How does a small helical protein grip a surface where aromatic rings lie among positive charges? This site on an integron cassette protein, the VCH-CASS1 chain domain-containing protein from Pseudomonadota, presents tyrosine and tryptophan on strands bordered by arginine-rich loops.

The target sequence is: MARNLSTDADIDAYIAKVIQEAHHHAQWVAQIIQPLSDEVRNKLNLSPDTVEVYERNGNLARTCWVTLSGNRYVFTYDYGGRKIDLKERTLRGRLIHSFDNNTPTATIAAVVAQL

The starting minibinder is: GSSSSAARAESLFRRIISLLQAPGIDYREVRRLLEELIRIDERYSDYAAAYVAAVLDGDPDASEDARAFRRFFAREFRQ

Predicted complex (target, then binder):
Amino acid sequence: MARNLSTDADIDAYIAKVIQEAHHHAQWVAQIIQPLSDEVRNKLNLSPDTVEVYERNGNLARTCWVTLSGNRYVFTYDYGGRKIDLKERTLRGRLIHSFDNNTPTATIAAVVAQL
Amino acid sequence: GSSSSAARAESLFRRIISLLQAPGIDYREVRRLLEELIRIDERYSDYAAAYVAAVLDGDPDASEDARAFRRFFAREFRQ
Repeated sequence: MARNLSTDADIDAYIAKVIQEAHHHAQWVAQIIQPLSDEVRNKLNLSPDTVEVYERNGNLARTCWVTLSGNRYVFTYDYGGRKIDLKERTLRGRLIHSFDNNTPTATIAAVVAQL
Repeated sequence: GSSSSAARAESLFRRIISLLQAPGIDYREVRRLLEELIRIDERYSDYAAAYVAAVLDGDPDASEDARAFRRFFAREFRQ
């Protein structure tokens, strides 16, 4: 079920769980999750910005919808590509960037700054 | 209006989830409902798509209906 993360503590718990699961099931992106989330959260203002996540039976589907200053984005793990995709607005939206453990921190900052 | 459209979208979403939780997935009906949901509500269609993706990741079903659904889903949500 998709649910809204309304506090920094909720987001902290989500990120920790995603990182833990990525070490077992998505190792090619496990190292990028923290720095990517740090950059997004530096821009995030939880009221009025929003974070929604998807979980199935307590397991993460690794899809996160974020609203930043009225603009909606989605981060989702691409199993076939071994990368996290950032898309405009929806899962069917325009691909903005793909991240993996080889993505430089400066690239993360540059991409997120333009959101 | 948008209130009536939102109620319909929620109904479609709940029906899709129910079908995906059944012992035998009716892939043709899931596809039909998801196509309508895509046309009327982008948020609920994304929520449904995330749930579908999780179900398909764990689903060994190799029937022709399952394969056809996977091709449809990949076309709609991976490109």

Every structure and effect on binding here is a computer prediction, not a measurement. Each trial mutates the parent, the best binder so far, and positions belong to the binder unless marked as the target's.

The first trial makes A to G at position 53, which has no steady contact, and D to H at position 57, which rests on target Y79. Would this variant outcompete the parent? No, it is predicted to lose. It finds no reliable placement, perhaps because glycine loosens the third helix.

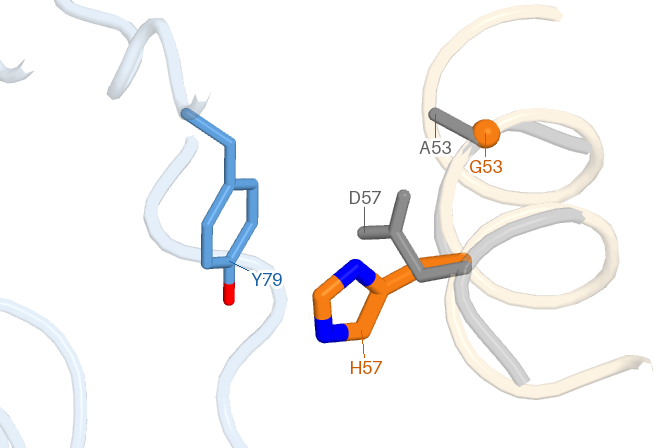
Mutations D to H at 57 and A to G at 53, overlaid on the parent's pose near target Y79, with old side chains gray, new ones orange and target residues blue. Throughout, dashed lines are the polar contacts of just the one model drawn; the text goes by what most predictions agree on, which may be fewer bonds.

E42 forms a salt bridge with target R89, A49 grazes target L91, and D57 meets target Y79. What is the net effect of E to P at position 42, A to G at 49 and D to E at 57? A large loss in predicted binding. The docking becomes uncertain, possibly because proline and glycine unsettle the helix.

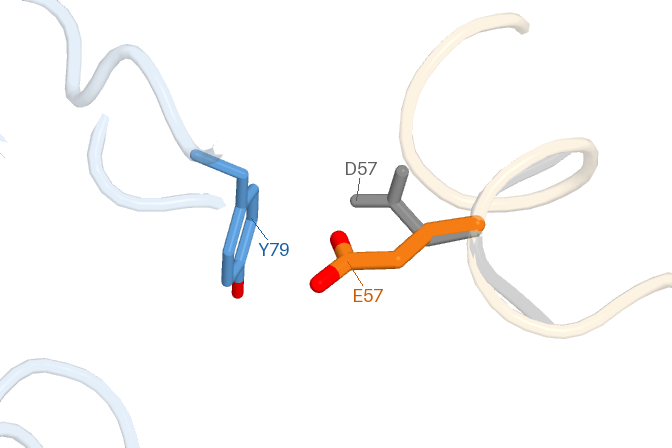
Mutation D to E at 57, overlaid on the parent's pose near target Y79.

If we introduce R to D at position 14, which lacks a steady partner, and D to H at 57, beside target Y79, does binding go down? No, it is predicted to rise sharply, and both mutations carry forward. H57 keeps target Y79, D14 brushes target R56, and F13 and I17 now reach target Y54 and R56 respectively. Reversing the charge may let the first helix approach that arginine, though neither mutation is tested alone.

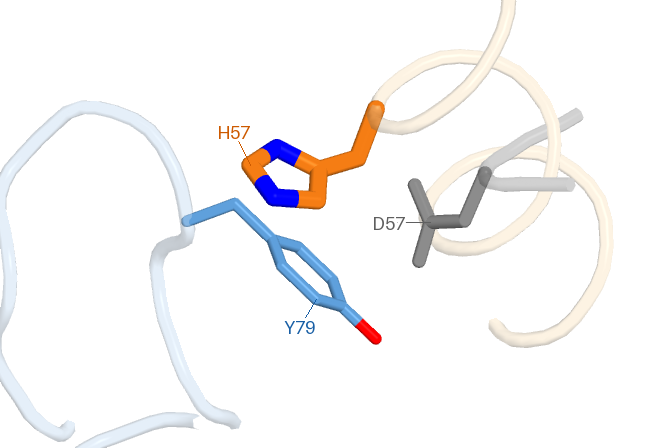
Mutation D to H at 57 beside target Y79.

I17 leans on target R56, F77 lies against target L91 and R92, and R78 skims target K87. Any binding penalty from I to M at position 17, F to W at 77 and R to S at 78? None; the prediction is a bonus, and this becomes the parent. All three keep the same partners, so the contacts leave the gain unexplained.

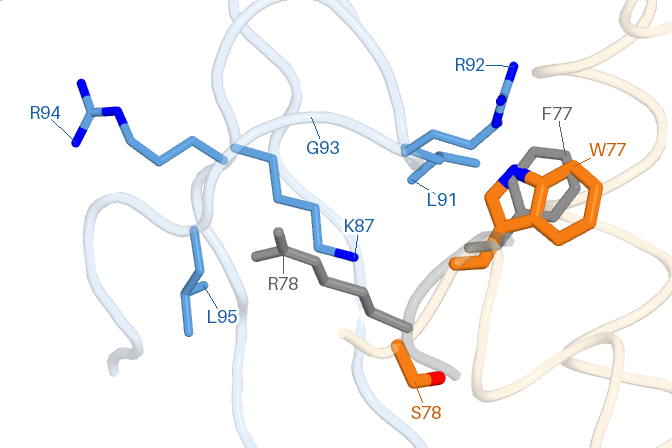
Mutations F to W at 77 and R to S at 78 near target K87, L91 and R92.

M17 contacts target R56, while E42 and R43 pair with target R89 and E52. Would M to G at position 17, E to I at 42 and R to H at 43 beat the parent? No, the variant is expected to lose badly. No convincing complex emerges, plausibly because a packing side chain and two salt bridges go at once.

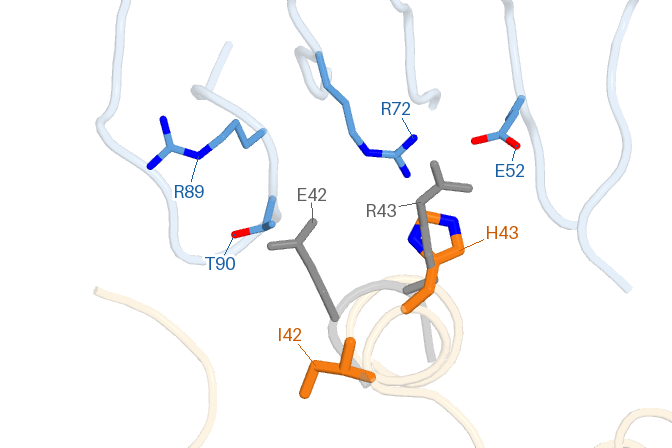
Mutations R to H at 43 and E to I at 42 near target E52, R72, R89 and T90.

R43 pairs with target E52, D46 hydrogen-bonds to target W65 and the target L91 backbone, and A49 grazes that leucine. What comes of R to N at position 43, D to N at 46 and A to R at 49? A large net loss in modelled binding. Placement is unreliable; altered polar pairing or crowding by the new arginine could be responsible.

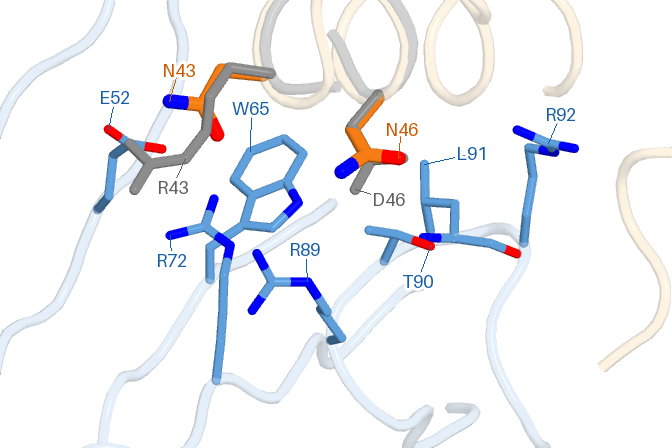
Mutations D to N at 46 and R to N at 43, overlaid on the parent's pose near target E52, W65 and L91.

Q21 brushes target R56, Y51 hydrogen-bonds to the target backbone at R56, N59 and A61, and A54 meets target Y79. With Q to D at position 21, Y to L at 51 and A to Y at 54, does binding go down? Yes, it is predicted to drop. D21 gains a salt bridge to target R56, and the new tyrosine reaches target N59 and R62. Leucine still packs but has no hydroxyl, and the lost hydrogen bonds may outweigh those gains.

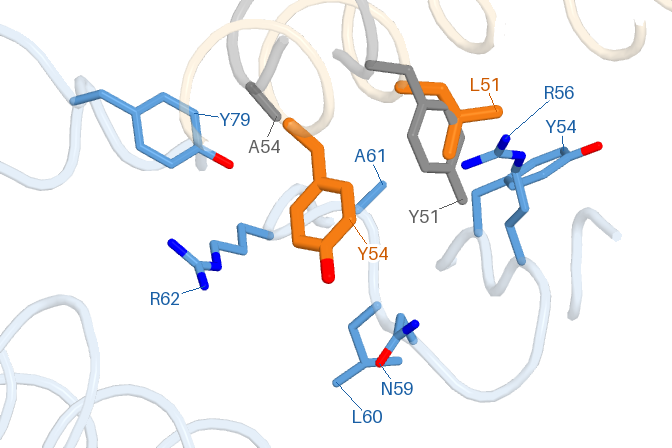
Mutations Y to L at 51 and A to Y at 54 near target Y54, R56, N59 and R62.

F13 rests on target Y54 and R56, D46 bonds to target W65, and A50 lightly touches target A61, T63 and L91. Any penalty from F to I at position 13, D to E at 46 and A to G at 50? Yes, a heavy predicted one. I13 loses target R56, E46 loses target W65, and G50 holds nothing steadily. Glutamate's extra carbon may spoil the fit against the tryptophan.

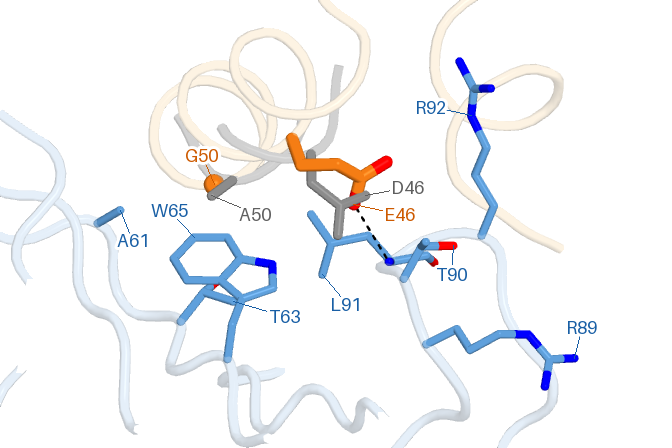
Mutations D to E at 46 and A to G at 50 near target T63, W65 and L91.

Would M to I at position 17, against target R56, with D to E at 46, against target W65, T90 and L91, outcompete the parent? No, it is predicted to fall far behind. It has no dependable docking. Since an earlier parent accommodates I17, suspicion falls on the longer acid.

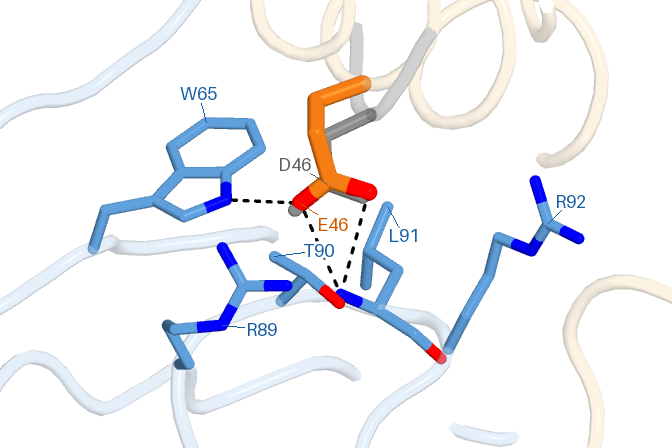
Mutation D to E at 46 near target W65, T90 and L91.

What is the net effect of M to W at position 17, on target R56, and W to F at 77, on target L91 and R92? A gain in predicted binding, and both mutations are kept. W17 spans target R56 and N57, F77 retains its predecessor's contacts, and I38 meets target R92. A broad ring suits arginine's flat, charged end, which may contribute.

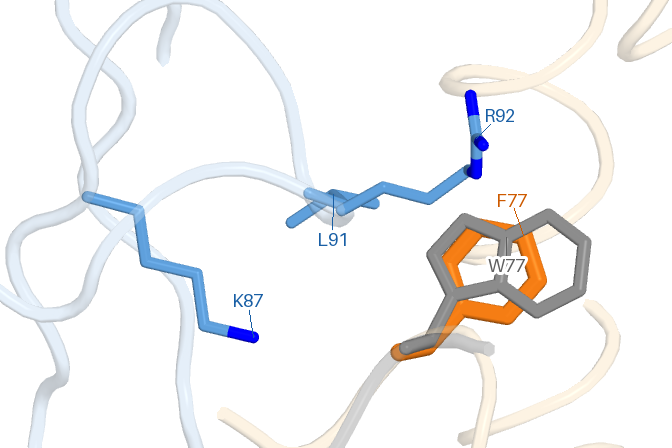
Mutation W to F at 77 near target K87, L91 and R92.

If we make D to I at position 46, bonded to target W65 and L91, and A to L at 54, against target Y79, does binding fall? Yes, steeply, by prediction. The binder cannot be placed with confidence. Isoleucine's side chain cannot accept hydrogen bonds, and leucine may be too bulky.

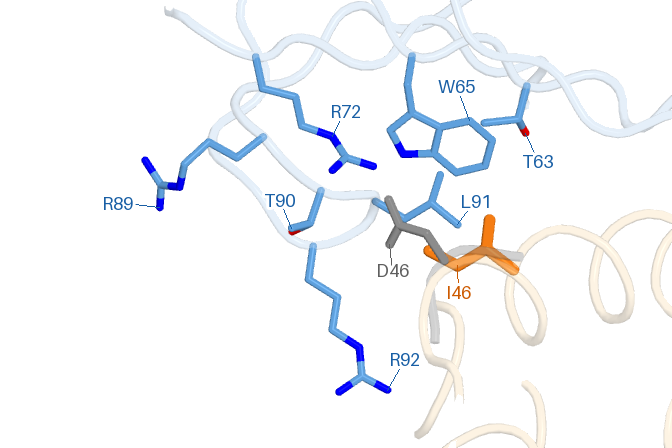
Mutation D to I at 46 near target W65, T90 and L91.

Y51 bonds to the target backbone, and F77 covers target L91 and R92. Any penalty from Y to I at position 51 and F to D at 77? Yes, a severe computed one. The binder shifts, I51 packs without those hydrogen bonds, and D77 loses steady contact. Losing either aromatic residue could account for it.

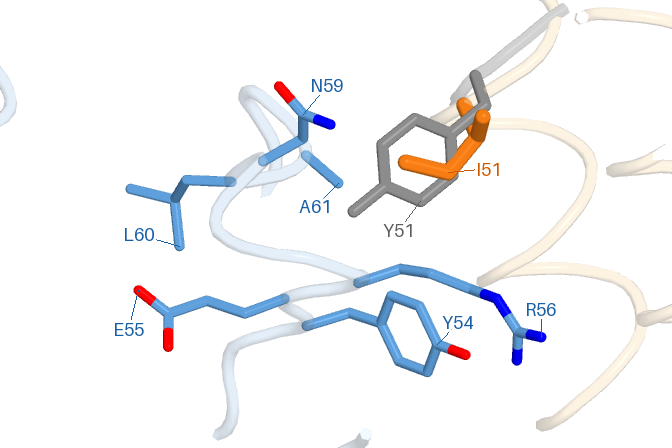
Mutation Y to I at 51 near target Y54, R56, N59 and A61.

A54 sits against target Y79, and Q79 skims target K87, R92, G93 and L95. Would A to V at position 54 and Q to V at 79 outcompete the parent? No, the variant is expected to lose. V54 meets target R62 instead, A53 also leaves target Y79, and V79 has no steady partner. Branching at 54 may hold the helix off that tyrosine.

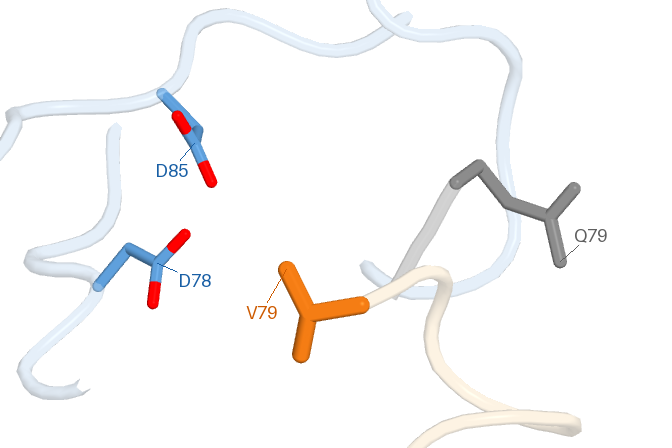
Mutation Q to V at 79 near target D78 and D85, with the parent overlaid on the new pose.

E42 contacts target R89 and T90, and S78 grazes target K87. What follows from E to D at position 42 and S to N at 78? Essentially no net effect on predicted binding, so the parent stays. D42 keeps target T90 but loses the salt bridge, and N78 makes only glancing contacts, suggesting that this bridge is dispensable.

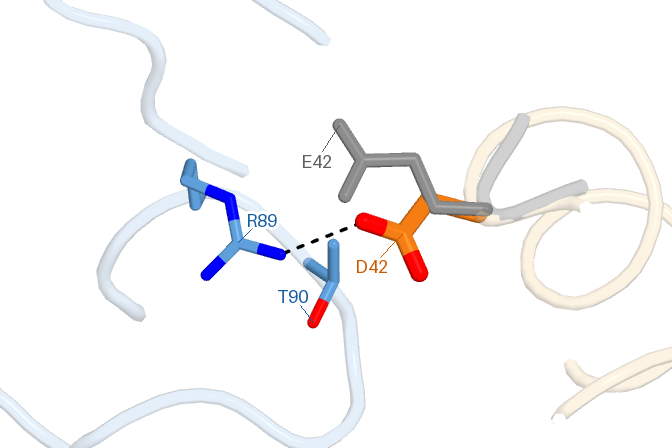
Mutation E to D at 42 near target R89 and T90.

With E to K at position 76, paired with target R92, and Q to P at 79, loosely beside target K87 and L95, does binding go down? No, it is predicted to hold about steady, and the parent remains. The salt bridge disappears while proline settles on target K87 and L95. Either both changes matter little or they cancel.

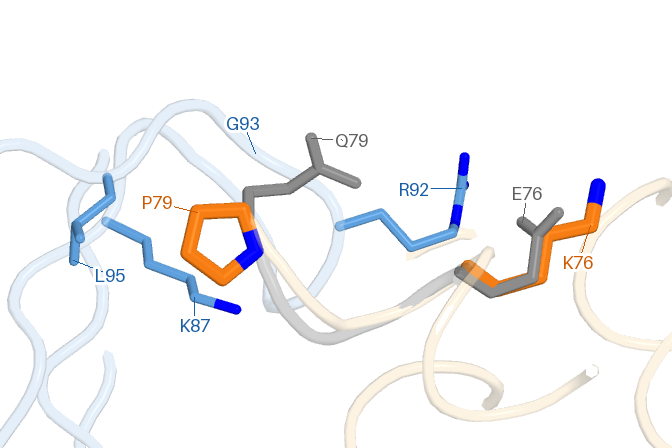
Mutations Q to P at 79 and E to K at 76 near target K87, R92 and L95.

Any penalty from W to I at position 17, on target R56 and N57, and H to D at 57, on target Y79? Yes, a large predicted one. D57 gains a salt bridge to target R62, but positions 13, 14 and 17 all lose their hold on target R56. That cluster seems worth more than the new charge pair.

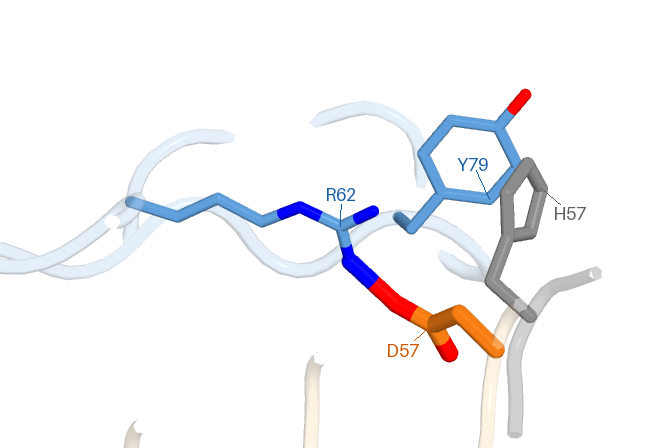
Mutation H to D at 57 near target R62 and Y79.

Would W to I at position 17 and H to D at 57 outcompete the parent if joined by Y to E at 44, which has no steady contact? No, the variant is predicted to lose heavily. E44 finds no partner, D57 again pairs with target R62, and I17 only brushes target Y54 and R56. Weakened packing around that arginine is again a likely cause.

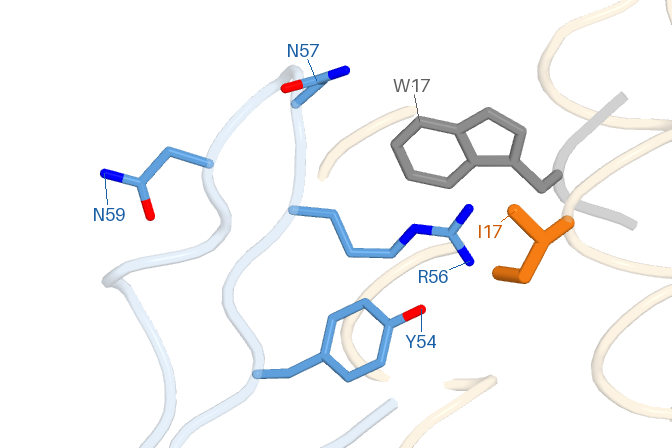
Mutation W to I at 17 near target Y54, R56 and N57.

The best design comes from the tenth trial and is predicted to bind far better than the start. It carries R to D at position 14, I to W at 17, D to H at 57 and R to S at 78.

Its sequence is: GSSSSAARAESLFDRIWSLLQAPGIDYREVRRLLEELIRIDERYSDYAAAYVAAVLHGDPDASEDARAFRRFFAREFSQ

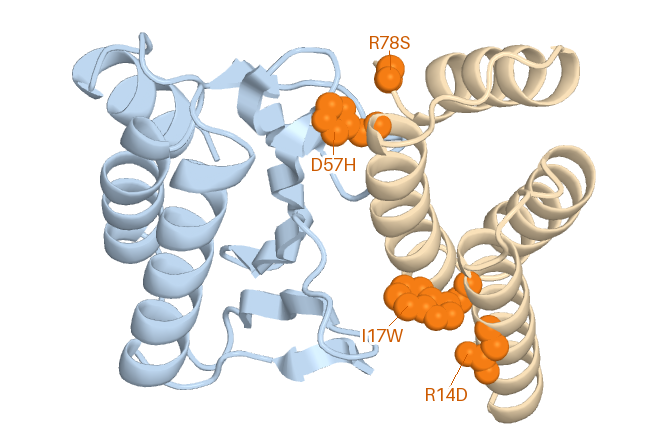
The final complex, with the target pale blue, the binder pale orange and side chains that differ from the start as orange spheres.

The predictions favor a binder that surrounds target R56 with aromatics at positions 13 and 17 and an acid at 14. At the center, they favor a short aspartate at 46 for target W65 and L91, and tyrosine at 51 for the target backbone, supported by R43 and Y47 on target E52. Alanines at 53 and 54 and histidine at 57 fit against target Y79, while an aromatic at 77 covers target L91 and R92. The salt bridges at 42 and 76 look more negotiable. Because mutations come in groups, these preferences are inferences, but they argue against replacing D46 or Y51, enlarging A54, or putting glycine in the contacting helices.